# Designing an antibody Fv against a Geomicrobium DUF2642 protein

The target was a DUF2642 domain-containing protein from Geomicrobium, possibly just one domain of it. Its site spanned several strands and adjoining loops, mixing hydrophobic, polar and charged side chains.

Target sequence: MIIINFWRRWLNWLCKGSFRRLLKRLKEQSVEVTTPFGVTSGTLVAVRKDYIVVIENSERQVLIAIRKIETIQSVS

Starting Fv: VH: EVQLQQSGAELVRAGSSVKMSCKASGYTSTNASYNWVKQRPGQGLEWIGYIEVESGETKYNEKFKGKTTLTVDKSSSTAYMQLRSLTSEDSAVYFCARKELRPGKGIEIYWGQGTTLTVSS VL: DIQMTQTTSSLSASLGDRVTISCRASQDIHGFLNWYQQKPDGTVSLLIYYTDLLQSGVPSRFSGSGSGTDYSLTISNLEQEDIATYFCQQTFTDPRTFGGGTKLEIK

This is the structural model for those sequences.
């Protein structure tokens, strides 16, 4: 029981790091990001420790918490 | 490559208005805005505001509200800035900058050469 | 308003040098910082947006770094054409504010 909970926490931490590395490969690409709050479409310009930066248009930039991302896909 | 050509230097009387232009060519995206910047000698740079090409949406630095009107003519690819009720404090070089969102690449910003405004009493 | 400070107003360096220009924000700007170059003839161009993203056509000897309130522009292998004044600008909140500039000279 306790060992299983430890390994589940460890695996969750590793998956978070892996997801962040995948996000970095999407930098400078057009993306569609789905969160519980809705869908954001734009150019992924930065991946930080806890959030990403998406530019929707020339004057609008959106910070999206990585833990709130449900899906992200590259669009052309 | 995107190029911006601004209108020529202006010498105007205090209390009058002036309208300067910024013509763009060679752009690849209409997802763009024009930002305007004031440069006075020894005073550095001040952001005036922007106008978004497709929507016509404007945003002004509060310091320049009432002083400034930004417009864009999409058919001629020309942005305009009008300054009203001119004083000597308005003497400066004024830049336009076209900010484009390039799909999949991010932001590109291109500057005009500047327009010198001299306000005489 | 967010105040942007470039404490070094003038800097001299030799060709081939590595030069670092600093910029500090009065509060956290979350990486929303651009670097501009103004040549002696008055021409302005973007070098870097969002801390470290180079505009197309900018030589790779230019790089940016920083987080929070502290940011820097680094020019490696300094060339004659790099004689200019360098401005930072925060774009996190309006009004978008500029630093006072750092004039770079080649000795």
């Amino acid at each position: 029981m306790i060992i299983i909970n430890f390994w589940r926490r460890w695996l969750n931490w590793l998956c978070k790091g892996s997801f962040r590395r995948l996000l970095k490969r999407l930098k400078e690409q057009s993306v569609e990001v789905t969160t519980p709050f809705g869908v954001t479409s734009g150019t992924l310009v930065a991946v930080r420790k806890d959030y990403i930066v998406v530019i929707e248009n020339s004057e609008r930039q959106v910070l999206i918490a990585i833990r709130k991302i449900e899906t992200i896909q590259s669009v052309s | 490559e995107v190029q911006l050509q601004q209108s020529g230097a202006e010498l105007v009387r205090a209390g009058s208005s002036v309208k300067m232009s910024c013509k763009a060519s060679g752009y690849t995206s209409t997802n763009a805005s024009y930002n305007w910047v004031k440069q006075r000698p020894g005073q550095g740079l001040e952001w005036i505001g922007y106008i978004e090409v497709e929507s016509g949406e404007t945003k002004y630095n509060e310091k320049f509200k009432g002083k400034t009107t930004l417009t864009v003519d999409k058919s001629s690819s020309t942005a305009y800035m009008q300054l009203r009720s001119l004083t000597s404090e308005d003497s400066a070089v004024y830049f336009c900058a076209r900010k484009e969102l390039r799909p999949g690449k991010g932001i590109e910003i291109y500057w005009g050469q500047g327009t010198t405004l001299t306000v005489s009493s | 308003d967010i105040q942007m400070t470039q404490t070094t107003s003038s800097l001299s360096a030799s060709l081939g040098d590595r030069v670092t220009i600093s910029c500090r924000a009065s509060q956290d700007i979350h990486g929303f910082l651009n670097w501009y170059q103004q040549k002696p003839d008055g021409t302005v161009s973007l070098l870097i947006y969002y801390t470290d993203l180079l505009q197309s056509g900018v030589p790779s000897r230019f790089s940016g770094s920083g987080s929070g309130t502290d940011y820097s522009l680094t020019i490696s292998n300094l060339e004659q054409e790099d004689i200019a004044t360098y401005f930072c600008q925060q774009t996190f909140t309006d009004p978008r504010t500029f630093g006072g500039g750092t004039k770079l000279e080649i000795k």

The prefixes H: and L: mark the antibody's heavy and light chains, and unprefixed residues belong to the target. Numbering is sequential along each chain. Every structure and every effect on binding came from computation, not experiment. Each design was compared with its parent, the best design up to that point.

## 1. H:102, H:104, L:50 and L:92

The first design put lysine in place of H:Arg102, proline in place of H:Gly104, glycine in place of L:Tyr50 and leucine in place of L:Phe92. H:Arg102 had grazed Thr43, the H:Gly104 backbone had hydrogen-bonded to Ser30, L:Tyr50 had rested on Ala46 and Val53, and L:Phe92 had lacked a steady contact.

Predicted binding was about equivalent, and the parent stayed. H:Pro104 lay against Glu28, while the backbones of L:Gly50 and L:His30 bonded to Arg48 and Tyr51, respectively. These gains may have offset the losses.

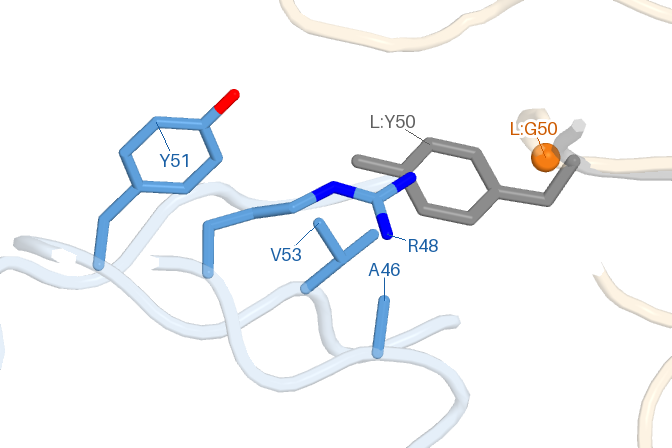
Glycine in place of L:Tyr50, near Ala46, Arg48, Tyr51 and Val53, with the old side chain gray, the new residue orange and target residues blue. In every panel, a dashed line is a polar contact in that particular model; only those that persist from model to model count as bonds in the text.

## 2. H:103 and H:105

Asparagine went in place of H:Pro103 and histidine in place of H:Lys105, both in CDR-H3. The proline had brushed Ser30 and Thr43, and the lysine Glu28 and Thr43.

The modelled complex held about as before, so neither was kept. H:Asn103 hydrogen-bonded to Ser30, but H:His105 found no steady partner and H:Ile107 left Ser58, perhaps an even trade.

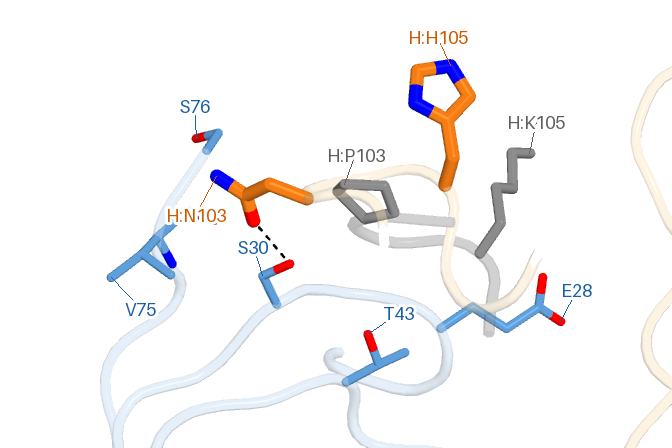
Asparagine in place of H:Pro103 and histidine in place of H:Lys105, near Glu28, Ser30 and Thr43.

## 3. H:103 and L:32

This design had valine in place of H:Pro103, at the edge of the interface, and glutamate in place of L:Phe32, whose ring had covered Gln61 and Leu63.

Here the replacements lowered predicted binding and were dropped. No reliable pose emerged. A charge against leucine was a plausible cost, though the valine could have contributed.

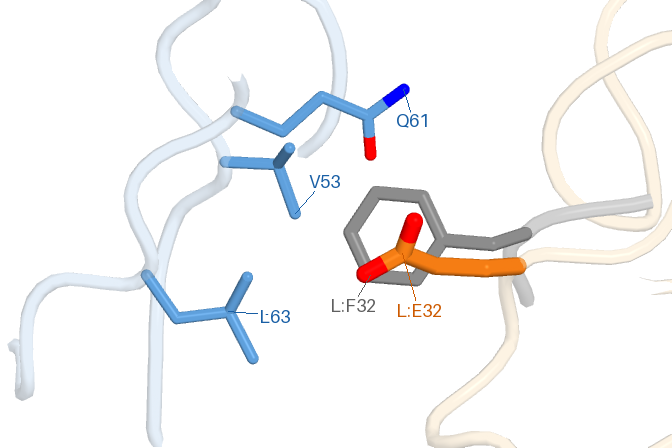
Glutamate in place of L:Phe32, near Val53, Gln61 and Leu63.

## 4. H:33, H:107, L:32 and L:96

Arginine went in place of H:Ser33, asparagine in place of H:Ile107, tyrosine in place of L:Phe32 and lysine in place of L:Arg96. The serine had hydrogen-bonded to Ser58 and Glu59, and the arginine had formed a salt bridge with Glu59. The isoleucine had touched Ile55 and Ser58, and the phenylalanine Gln61 and Leu63.

The changes seemed to hurt in the prediction and were discarded. With the pose uncertain and both polar and hydrophobic contacts altered, no single cause could be named.

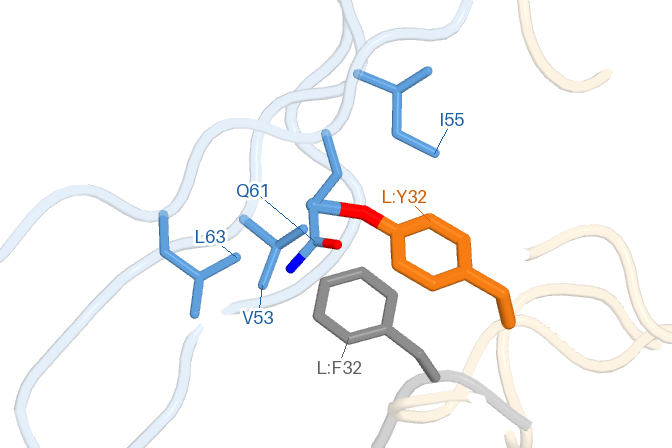
Tyrosine in place of L:Phe32, near Val53, Ile55, Gln61 and Leu63.

## 5. H:35

The only replacement was histidine in place of H:Asn35, which had hydrogen-bonded to Glu59.

Compared with the parent, it produced tighter predicted binding and was carried forward. Histidine kept the bond, and H:Lys99 now also pressed against Glu59, although H:Ser33 lost its bond to Ser58. The larger ring may have enclosed the carboxylate more snugly.

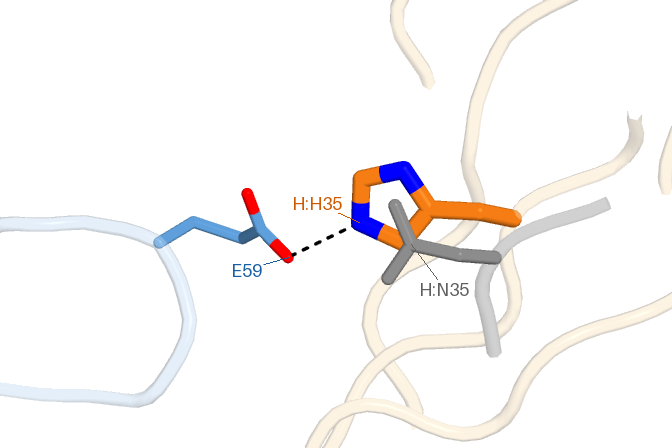
Histidine in place of H:Asn35, beside Glu59.

## 6. L:32 and L:96

Tyrosine in place of L:Phe32 was paired with leucine in place of L:Arg96. The old residues had supplied the packing on Gln61 and Leu63 and a salt bridge to Glu59, respectively.

Owing to this pair, the modelled complex weakened greatly, and the parent stayed. No dependable pose was found. Leucine cannot compensate a carboxylate's charge, but the tyrosine, also present in design 4, remained a suspect.

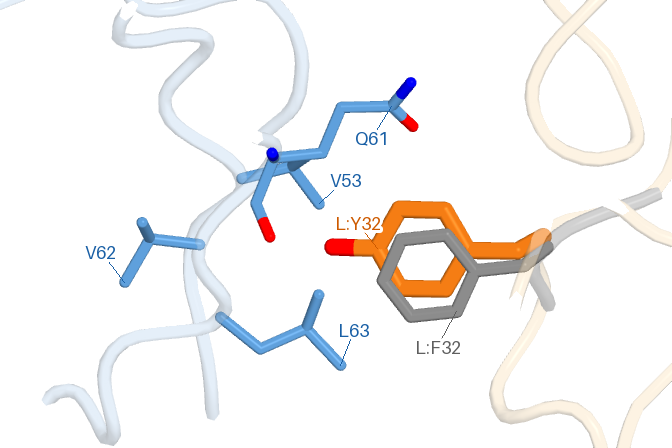
Tyrosine in place of L:Phe32, laid onto the parent's pose near Val53, Gln61 and Leu63.

## 7. H:31

Tyrosine went in place of H:Asn31, which had leaned on Asn57 and hydrogen-bonded to the Ser58 backbone.

Here the replacement sharply lowered predicted binding, left the pose unresolved and was set aside. The ring may have been unable to fit the parent's arrangement or preserve that bond.

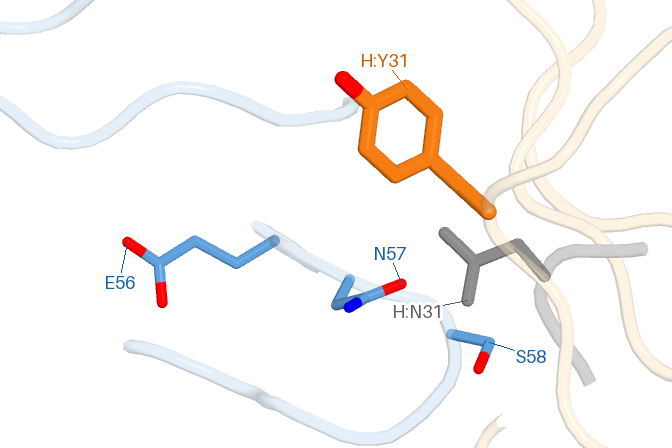
Tyrosine in place of H:Asn31, near Glu56, Asn57 and Ser58.

## 8. H:31 and L:50

Tyrosine in place of H:Asn31, the neighbour of Asn57 and Ser58, now came with leucine in place of L:Tyr50. In this parent, L:Tyr50 had bonded to Tyr51 and rested on Val53 and Leu63.

The combination seemed to help predicted binding and became the parent. The pose shifted: L:Leu50 met Val45 and bonded through its backbone to Arg48, while H:Tyr31 lay against Asn57. New hydrogen bonds joined the H:Ala32 backbone to Ser58 and H:Glu52 to Asn57, though CDR-H3 lost some contacts. Since H:Tyr31 alone had fared badly, the smaller leucine probably allowed a pose that accommodated it.

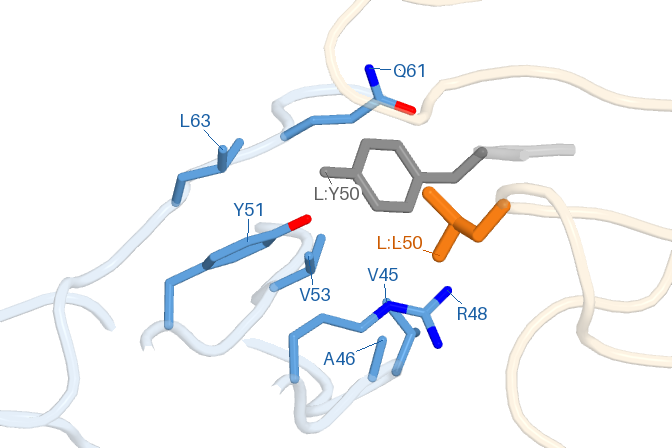
Leucine in place of L:Tyr50, near Val45, Arg48, Tyr51 and Val53.

## 9. H:31 and H:101

Arginine went in place of H:Tyr31, which had touched Asn57, and tyrosine in place of H:Leu101, which had nestled against Thr43, Ile55 and Ser58.

The pair produced far looser predicted binding than the parent and was dropped. H:Arg31 bonded to Thr43, while H:Tyr101 touched Thr43 and bonded to the Glu28 backbone. These gains apparently could not repay the lost Ile55 packing and the broken bonds from H:Ala32 and H:Glu52 to the Asn57–Ser58 loop.

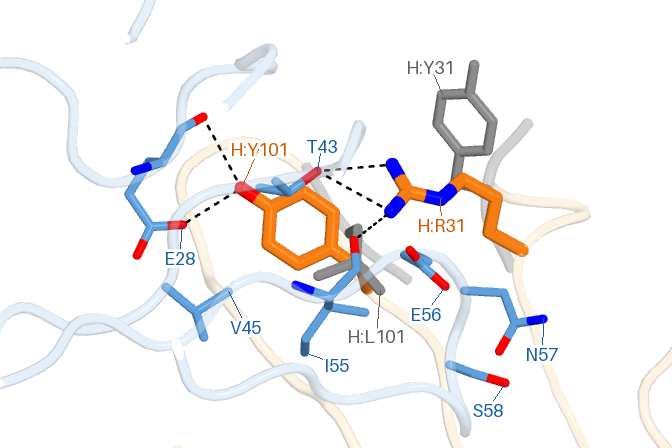
Tyrosine in place of H:Leu101 and arginine in place of H:Tyr31, near Glu28, Thr43, Ile55 and Asn57.

## 10. H:33 and H:52

This design had glutamate in place of H:Ser33 and arginine in place of H:Glu52. The serine had bonded to Ser58 and Glu59, and the glutamate to Asn57, Ser58 and the backbone through Glu59.

With these replacements the modelled complex weakened severely, and neither was kept. The pose was unreliable. Glutamate might have repelled Glu59, and arginine could not accept hydrogen bonds as H:Glu52 could.

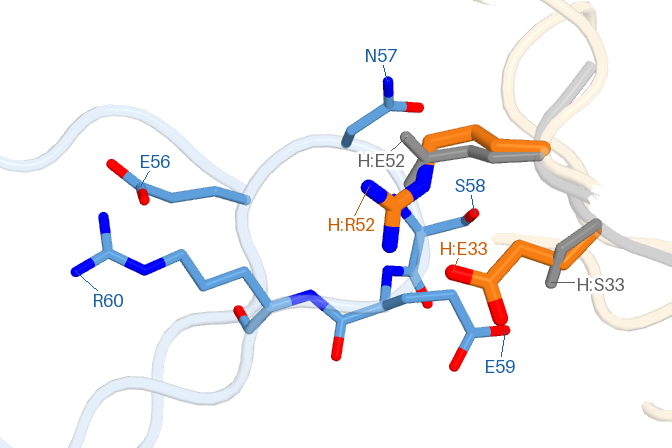
Arginine in place of H:Glu52 and glutamate in place of H:Ser33, laid onto the parent's pose near Asn57, Ser58 and Glu59.

## 11. H:55 and H:99

Glycine went in place of H:Ser55, which had skimmed Asn57, and methionine in place of H:Lys99, which had bonded to the Ser58 backbone and formed a salt bridge with Glu59.

Here predicted binding fell steeply, and the parent stayed. Glycine had no steady contact, methionine only grazed Ile55, Ser58 and Glu59, and H:Ala32 and H:Glu52 lost bonds to the loop. Methionine resembles lysine in length, so the missing charged amine was the likeliest cause.

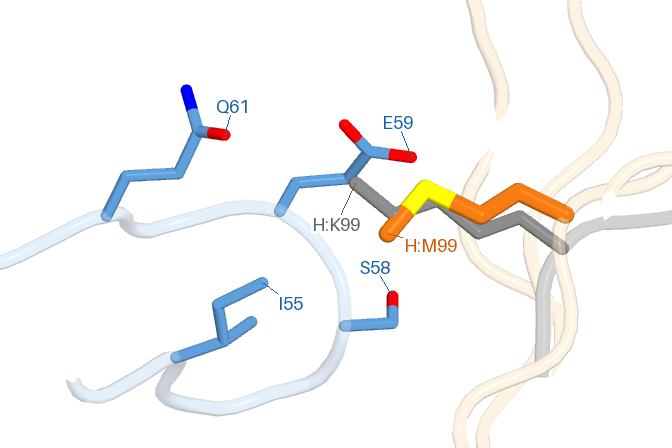
Methionine in place of H:Lys99, near Ile55, Ser58, Glu59 and Gln61.

## 12. H:54 and H:103

Lysine went in place of H:Glu54 and glutamate in place of H:Pro103. The old residues had only brushed Asn57 and Glu28, respectively.

The changes seemed to help in the model, and both were carried forward. H:Lys54 remained peripheral, whereas H:Glu103 lay along Gln29 and bonded to the side chain and backbone of Ser30. This fuller engagement of the strand than asparagine had managed in design 2 suggested a reason, although glutamate was never tested alone.

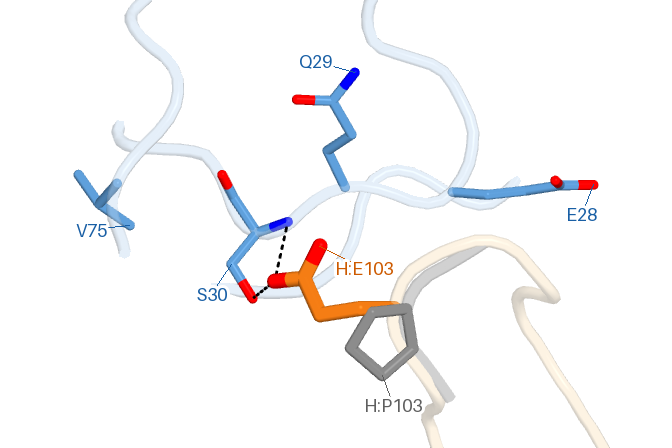
Glutamate in place of H:Pro103, near Glu28, Gln29 and Ser30.

## 13. H:108, L:30, L:31 and L:53

Glutamine went in place of H:Glu108, glutamate in place of L:His30, tyrosine in place of L:Gly31 and asparagine in place of L:Leu53. The histidine had grazed Tyr51 and the leucine had touched Lys27, while the others had lacked steady contacts.

Together they produced tighter predicted binding and gave the next parent. L:Glu30 hydrogen-bonded to Tyr51, L:Tyr31 lay against Arg48 and L:Asn53 bonded to Lys27, while H:Gln108 still had no steady partner. Better matching of this polar rim probably outweighed a lost salt bridge between L:Asp52 and Arg48.

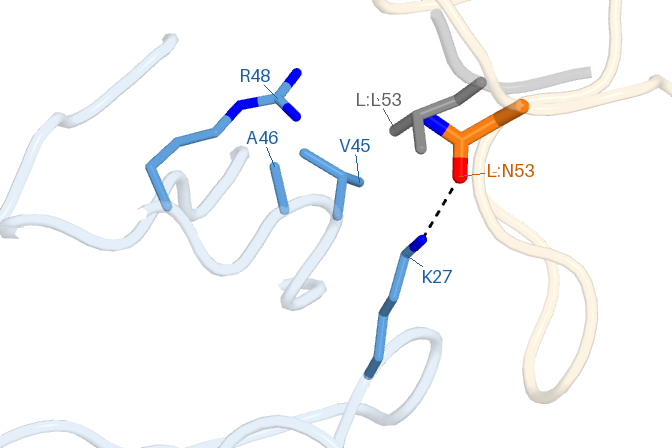
Asparagine in place of L:Leu53, near Lys27, Val45, Ala46 and Arg48.

## 14. H:28 and H:102

Leucine went in place of H:Thr28, which had no steady contact, and isoleucine in place of H:Arg102, which had skimmed Glu28.

The modelled complex held much as before, and the parent stayed. The contacts were unchanged, suggesting that neither position was close enough for added hydrophobicity to matter.

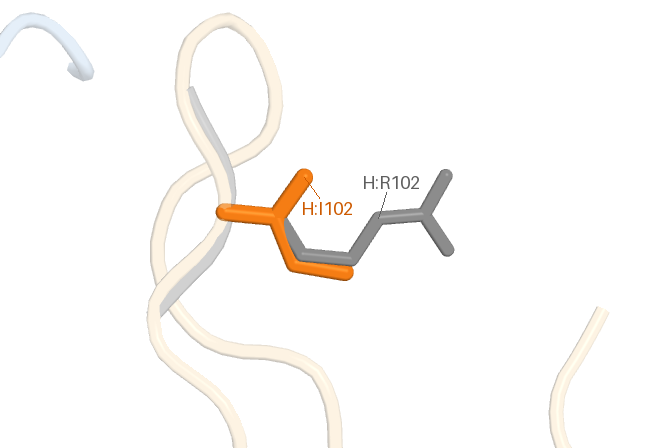
Isoleucine in place of H:Arg102, with no target residue near enough to draw.

## 15. H:33, L:49, L:52 and L:53

Threonine went in place of H:Ser33, aspartate in place of framework residue L:Tyr49, tryptophan in place of L:Asp52 and tyrosine in place of L:Asn53. The serine had bonded to Glu59 and the asparagine to Lys27. L:Tyr49 had brushed Glu28, and L:Asp52 had brushed Arg48.

Here the replacements greatly lowered predicted binding and were discarded. Without a trustworthy pose, crowding at Glu59 or the rim and repulsion from Glu28 were only possibilities.

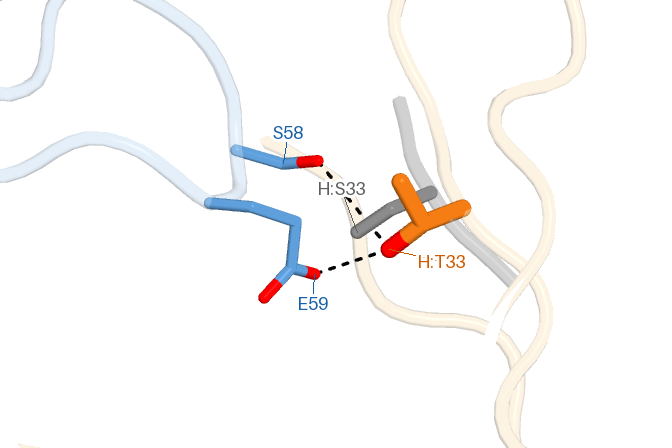
Threonine in place of H:Ser33, beside Ser58 and Glu59.

## What the predictions favored

Design 13 was the overall best, combining the replacements of designs 5, 8, 12 and 13. Its interface was modelled with confidence, and its predicted binding far exceeded that of the start.

Final Fv: VH: EVQLQQSGAELVRAGSSVKMSCKASGYTSTYASYHWVKQRPGQGLEWIGYIEVKSGETKYNEKFKGKTTLTVDKSSSTAYMQLRSLTSEDSAVYFCARKELREGKGIQIYWGQGTTLTVSS VL: DIQMTQTTSSLSASLGDRVTISCRASQDIEYFLNWYQQKPDGTVSLLIYLTDNLQSGVPSRFSGSGSGTDYSLTISNLEQEDIATYFCQQTFTDPRTFGGGTKLEIK

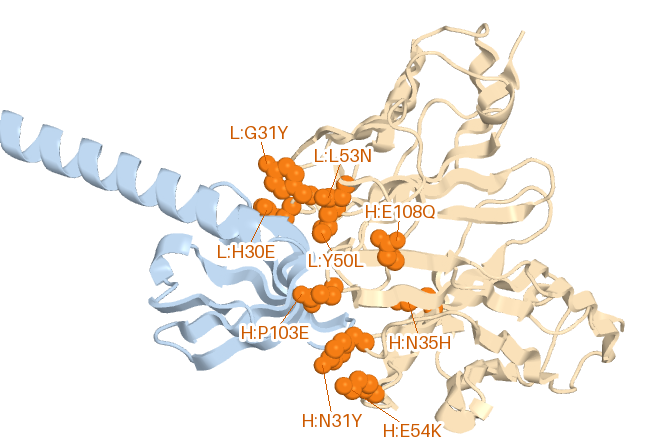
The whole final complex, with the target pale blue, the binder pale orange and side chains that differ from the start as orange spheres.

The predictions favored surrounding Glu59 with positive charges at H:Lys99 and L:Arg96, hydrogen-bond donors at H:Ser33 and H:His35, and the ring of H:Tyr50. Beside it, Asn57 and Ser58 suited the acceptor H:Glu52 and the H:Ala32 backbone. H:Tyr31 fitted there only in company with L:Leu50.

The strands favored nonpolar cover: H:Leu101 and H:Ile107 on Ile55, L:Leu50 on Val45, and L:Phe32 on Val53 and Leu63. The rim suited hydrogen-bonding side chains, with H:Glu103 at Ser30, L:Glu30 at Tyr51 and L:Asn53 at Lys27, plus an aromatic L:Tyr31 against Arg48.

Although most replacements came in groups, the predictions argued against removing positive charge near Glu59, enlarging H:Ser33, reversing the charge of H:Glu52, or making the hydrophobic contacts more polar.